Side-chain replacements in a nanobody against a bacterial DUF4286 protein

The target was a bacterial DUF4286 domain-containing protein: MSASFRRFEILLPRQFNDGQPVPDEMIADTLLVLRQRFGAVSSETQIIRGLWQHEGEVHRDDLVRVFVDVPDLPEHREFFQQFKESLKAKFQQIDIWMTTYPIEIL

The starting binder was a nanobody: QLQLVESGGGLVQPGGSLRLSCEASGFTSGISYMGWYRQAPGKQRELVAFILKSGRTGYADSVKGRFTISRDNAKNTVYLQMNSLRPEDTAIYYCAAEAYEDDNVYVYWGKGTPVTVSS

This is the structural model for those sequences.
Amino acid sequence: MSASFRRFEILLPRQFNDGQPVPDEMIADTLLVLRQRFGAVSSETQIIRGLWQHEGEVHRDDLVRVFVDVPDLPEHREFFQQFKESLKAKFQQIDIWMTTYPIEIL
Amino acid sequence: QLQLVESGGGLVQPGGSLRLSCEASGFTSGISYMGWYRQAPGKQRELVAFILKSGRTGYADSVKGRFTISRDNAKNTVYLQMNSLRPEDTAIYYCAAEAYEDDNVYVYWGKGTPVTVSS
């Protein structure tokens, strides 16, 4: 029987809503929490470029994509639900983009 | 019993000063993030200032130069020195802390301490 696994993904902003930079320490602490809880974590920086790129202005949302692959267990879903509330407060966001989907590890 | 207890709020005239305190108790793990938030009637709660374990701080633009956050890690207490207060600073001020407890991350909130700035 192969265990059912899920990927949980979080997109963290690198700037607060007022344009001030998020301290790298806050991003690093998020990664450390996930590594401590699950033994591993993956991250990458994503640059999302909007419609402004073609008008001579550079408009970008610098995001850090953070993800873990974990067994599909209720306690993991509960962890991320609670974690989302902490991230919303700390990153000053009304919402934090957090998604999950089943995965197969070969 | 995990608790955050705010104190130091009150009524003050414009231009005056107040010092808020938030004492954290009952936490078994170190607290990596503490912050002050405020909520005026009919408005969303907003961040005022934060302080990280490293001592690094951040402030909302509306309070920069007037407010100073500081932390006594030995007492798990965070302070907010509020100078040059304005009527727009009137709100309930809440302390928040992020802590890792029982393999989960929680944000804890105090009950709030009211601050009124008026003549």

Residues are numbered sequentially along each chain, not by an antibody scheme. All structures and binding outcomes here were computed, and none was measured.

The site comprised two helical stretches of the target, around E25 to R37 and E78 to K90, and neighbouring loops. The binder's CDR2 lay near target P23 to M26, its CDR3 ran along target F79 to K90, and its framework met the loops. This starting design was the first baseline.

Y33D+Y106Q was predicted to bind far more weakly. Binder Y33 in CDR1 had rested against target K90, and Y106 in CDR3 against target Q82. Without the two rings no reliable pose emerged, and their contributions could not be separated.

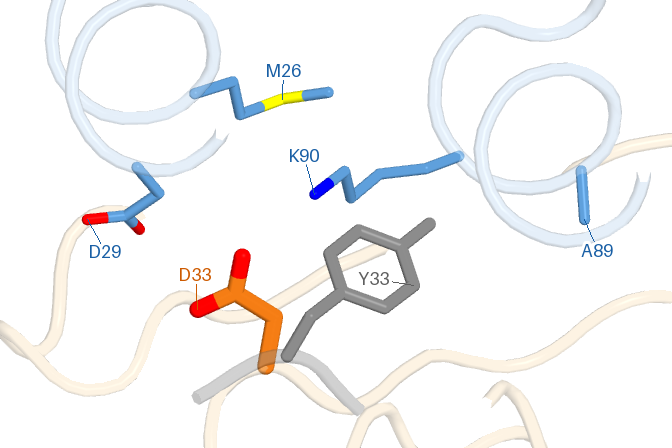
Y33D on the earlier pose, with the old side chain gray, the new one orange, and target M26, D29, A89 and K90 blue. Dashes in these pictures mark polar contacts in a single prediction; a bond that most other predictions lack is treated as absent in the text.

E98L underperformed badly in silico. This CDR3 glutamate had formed a salt bridge with target K90 and a hydrogen bond with target S86. A leucine side chain can make neither, which probably explains why the binder could no longer be placed confidently.

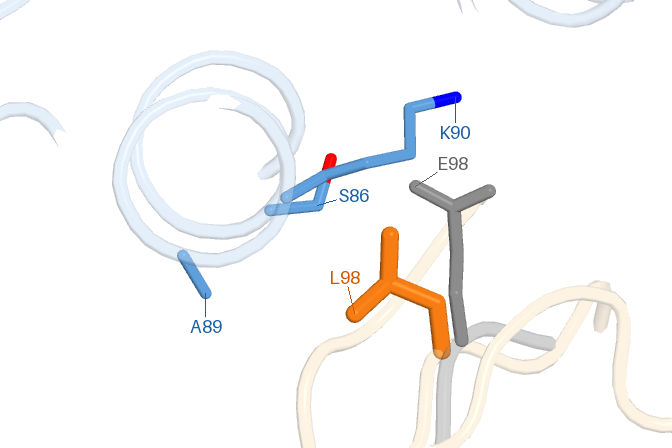
E98L beside target S86, A89 and K90.

For Y33Q+Y100E, much weaker binding was predicted, with an uncertain pose. Binder Y100 in CDR3 had only grazed target V33, Q36 and R37, so losing the ring against target K90 seemed the likelier cause, although neither replacement was isolated.

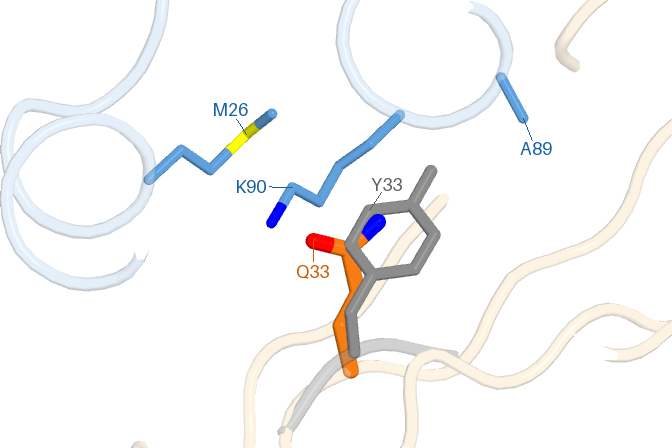
Y33Q on the earlier pose, near target M26, A89 and K90.

Y59Q was predicted to bind more tightly and became the baseline. This CDR2 position lost its backbone hydrogen bond to target Q20, so the benefit probably arose elsewhere. Binder L47 gained contact with target F16, and binder D61 exchanged a like-charge approach to target D18 for packing and a backbone hydrogen bond.

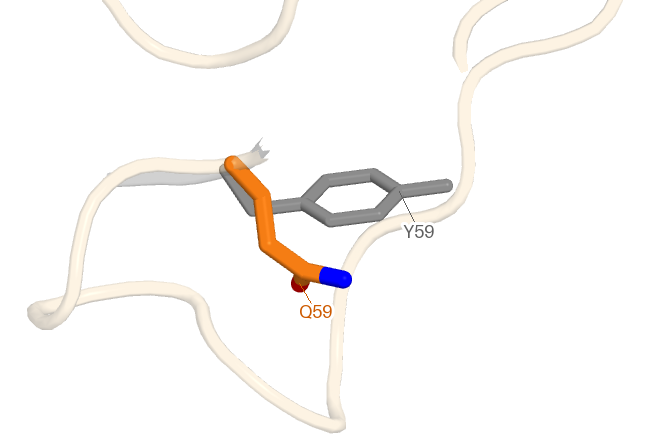
Y59Q, with no target residue near enough to draw.

L52N+Y100T outperformed that baseline in silico, and both replacements were kept. In CDR2, L52 had lain against target P23, E25 and M26, whereas N52 hydrogen-bonded to target D29, a natural partner for an amide. Binder T100 made no steady contact. The pose shifted, moving framework Y37 from target A89 to K90 and Q92. The new hydrogen bond may have favored this arrangement.

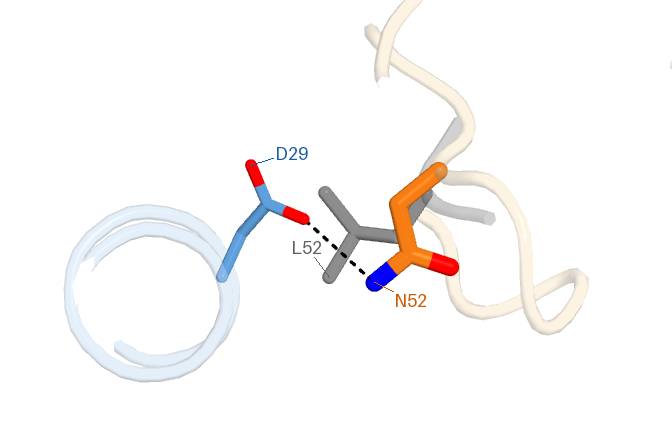
L52N by target D29, with the old binder laid onto the new pose.

With N104L+V105P, predicted binding tightened, and this design became the baseline. Binder N104 had hydrogen-bonded to target E78 and touched Q82; leucine packed against both and target F79. Proline kept valine's contacts with target F79 and F83, adding packing and a backbone hydrogen bond at target Q82. Together they plausibly covered the aromatic patch better, and proline may have stiffened CDR3.

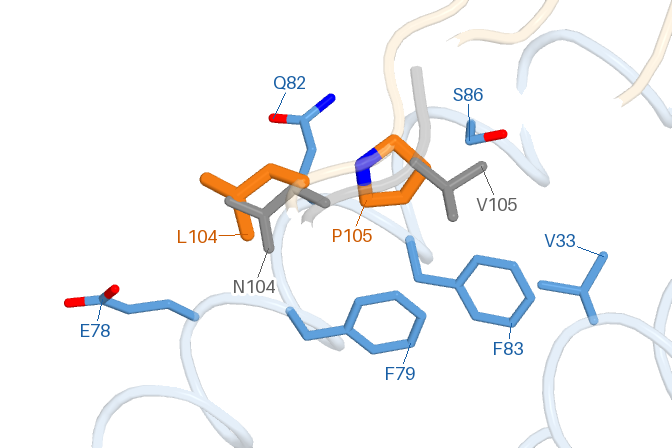
N104L+V105P among target E78, F79, Q82 and F83.

P105T+Y106L fell far below the baseline in silico. Threonine retained the backbone bond to target Q82 but lost proline's packing, and leucine gave up tyrosine's contact with that glutamine. Binder L104 also left target E78 and F79, suggesting that these CDR3 residues packed as a unit.

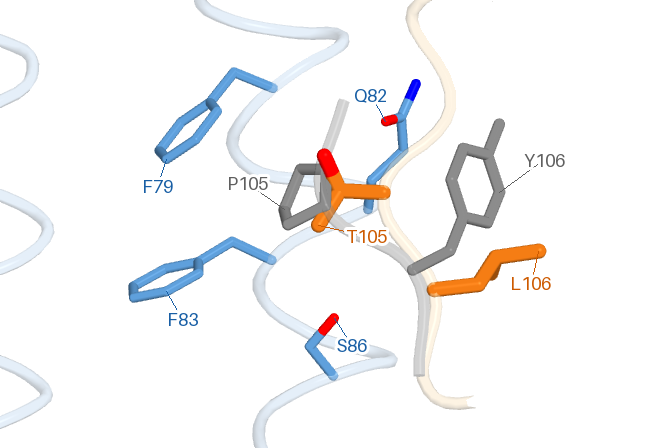
P105T+Y106L with target F79, Q82, F83 and S86.

Y33I+S54M was predicted to bind much more weakly and gave no dependable pose. Binder Y33 by now lay against both target M26 and K90, while binder S54 merely brushed target L32. Hydrophobicity alone may not substitute for the broad ring, though the methionine could also have contributed.

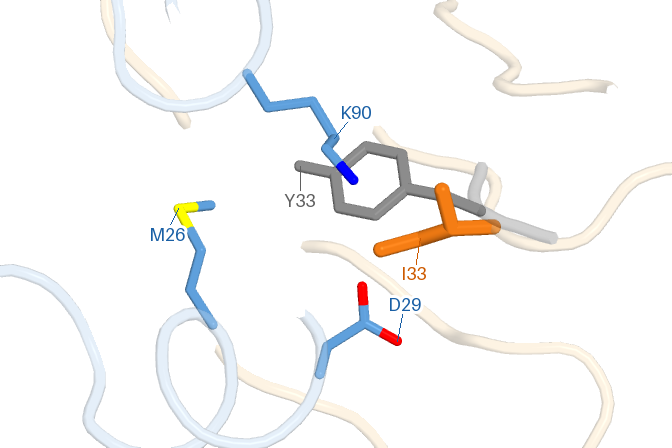
Y33I on the earlier pose, near target M26, D29 and K90.

Y33N+N52I underperformed by a wide margin in silico. It removed both the ring against target M26 and K90 and the amide bonded to target D29. Either loss might explain why the model found no convincing placement.

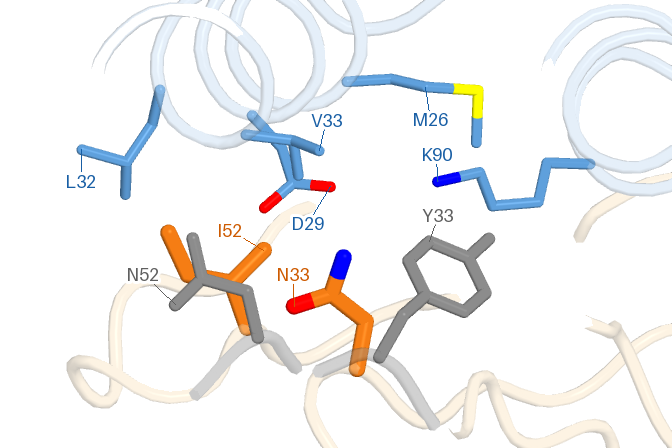
Y33N+N52I on the earlier pose, with target M26, D29 and K90.

The prediction for P105M+Y106T was far weaker binding. Methionine reached target V33, F79 and F83 but lacked proline's backbone bond to target Q82, which threonine scarcely touched. Binder L104 also lost target F79. A nonpolar residue at binder position 105 was apparently not enough in this pairing.

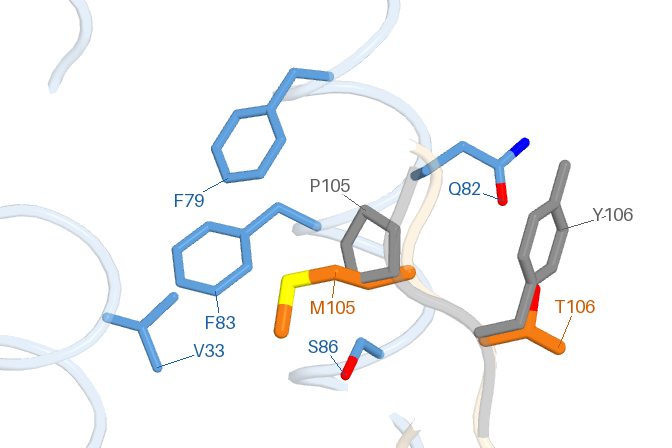
P105M+Y106T beside target V33, F79, Q82 and F83.

E98L+V107R greatly underperformed in silico, leaving the pose unresolved. The glutamate's bonds to target S86 and K90 were removed, and a long, charged arginine replaced the valine against target S86 and A89. Since E98L alone had been very costly in the starting design, arginine's share remained unclear.

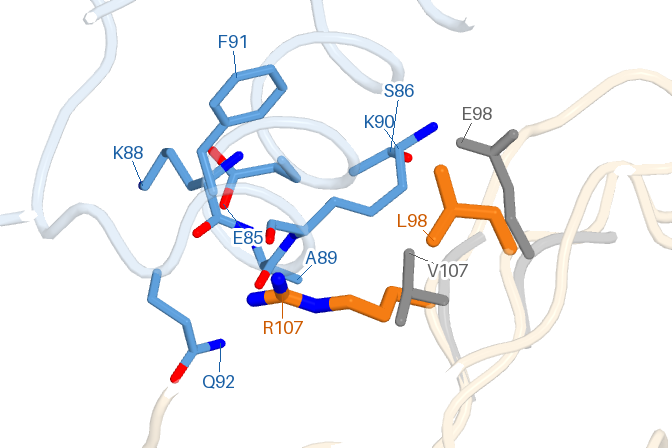
E98L+V107R on the earlier pose, near target S86, A89 and K90.

Y106E was predicted to bind more weakly. Tyrosine had leaned on target Q82, but glutamate found no steady partner. Binder L104 lost target F79, and binder P105 lost its bond to target Q82, so the ring probably helped position its neighbours.

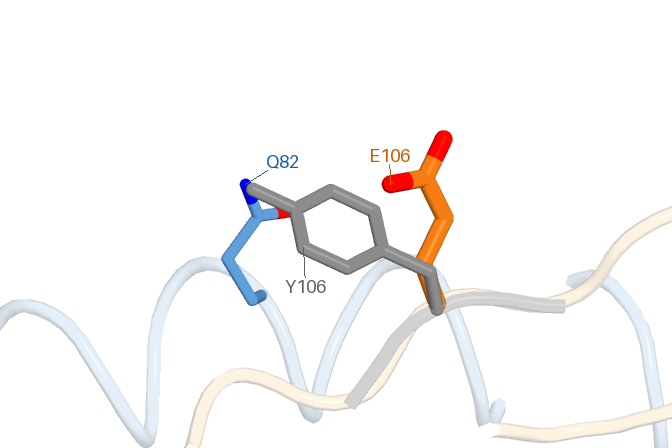
Y106E next to target Q82.

N52L+L104N, which restored two starting residues, underperformed heavily in silico. Leucine abandoned target D29 for P23, E25 and M26, while asparagine left the aromatic patch to bond with target R37. The pose shifted, returning binder Y37 to target A89 and separating binder Y33 from target M26.

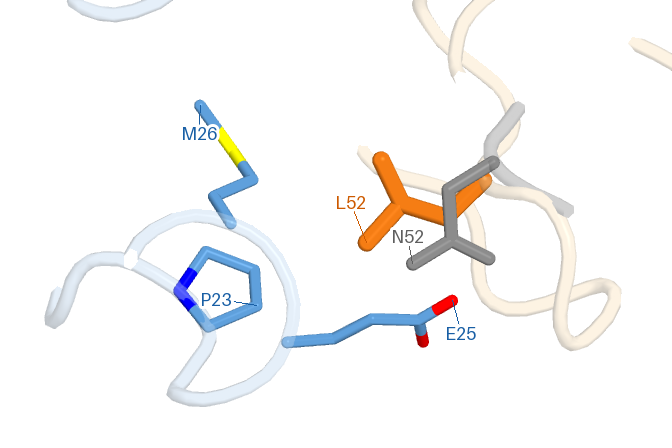
N52L by target P23, E25 and M26, with the old binder laid onto the new pose.

V107T weakened predicted binding. Threonine, similar in size to valine, stayed against target A89 but replaced packing on target S86 with a hydrogen bond. That bond may not have repaid the cost of taking a hydroxyl out of water. Binder E98 also came near the like-charged target D29.

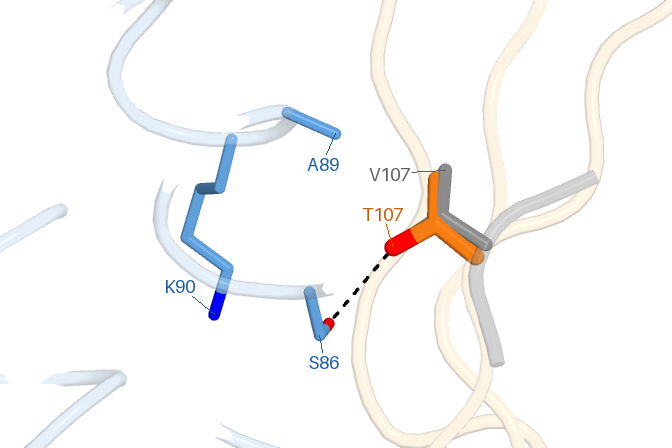
V107T with target S86, A89 and K90.

N52L+Y106F was predicted to bind far more weakly. Phenylalanine preserved the ring contact with target Q82, whereas leucine traded the bond to target D29 for packing on P23, E25 and M26. The pose shifted much as with N52L+L104N, pointing to the shared replacement without proving it responsible.

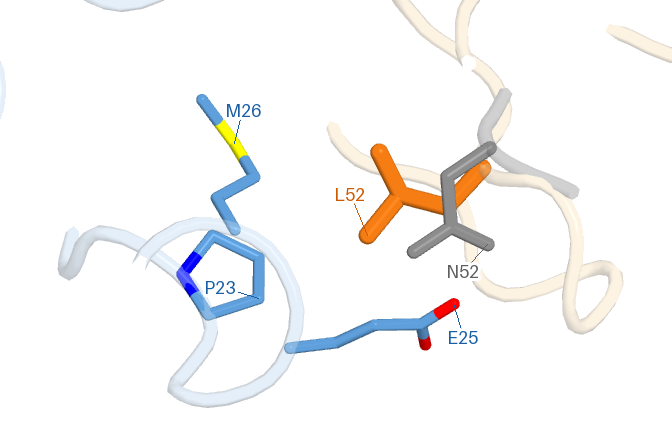
N52L near target P23, E25 and M26, with the old binder superimposed on the new pose.

F50P underperformed severely in silico. This CDR2 phenylalanine had covered target E25 and M26; proline reached only the latter, and binder N52 lost its hydrogen bond to target D29. Proline may have distorted the strand as well as shrinking the contact surface.

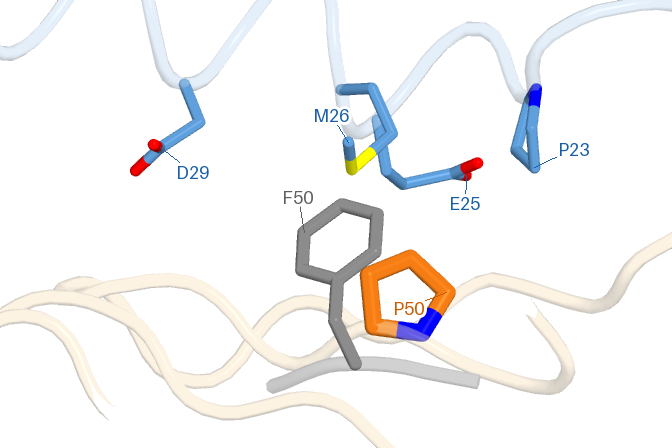
F50P with target P23, E25, M26 and D29.

The best design overall carried L52N+Y59Q+Y100T+N104L+V105P. It had a confidently modelled interface and was predicted to bind far more tightly than the start: QLQLVESGGGLVQPGGSLRLSCEASGFTSGISYMGWYRQAPGKQRELVAFINKSGRTGQADSVKGRFTISRDNAKNTVYLQMNSLRPEDTAIYYCAAEATEDDLPYVYWGKGTPVTVSS

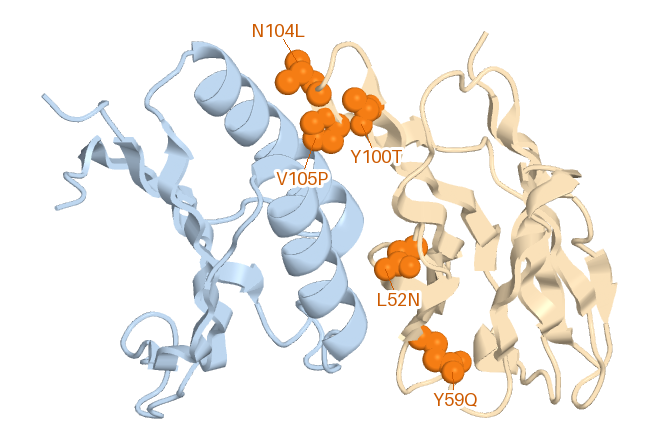
The final complex, with the target pale blue, the binder pale orange, and side chains that differ from the start as orange spheres.

The predictions favored a binder that surrounded target K90 with tyrosines at positions 33 and 37 and a glutamate at 98. In CDR2, they favored phenylalanine at 50 against target M26, asparagine at 52 bonding to target D29, and glutamine at 59, whose benefit appeared indirect. Along target E78 to A89, they favored close, largely nonpolar packing from CDR3: leucine at 104, proline at 105, an aromatic ring at 106 and valine at 107. The preferences at 33, 52, 104 and 105 rested on paired replacements, and 37 was never varied.

The predictions argued against removing the binder's rings at 33, 50 or 106, putting hydrophobic residues in place of its polar partners at 52 and 98, or placing small polar or charged side chains from 104 to 107, even where these offered a new hydrogen bond.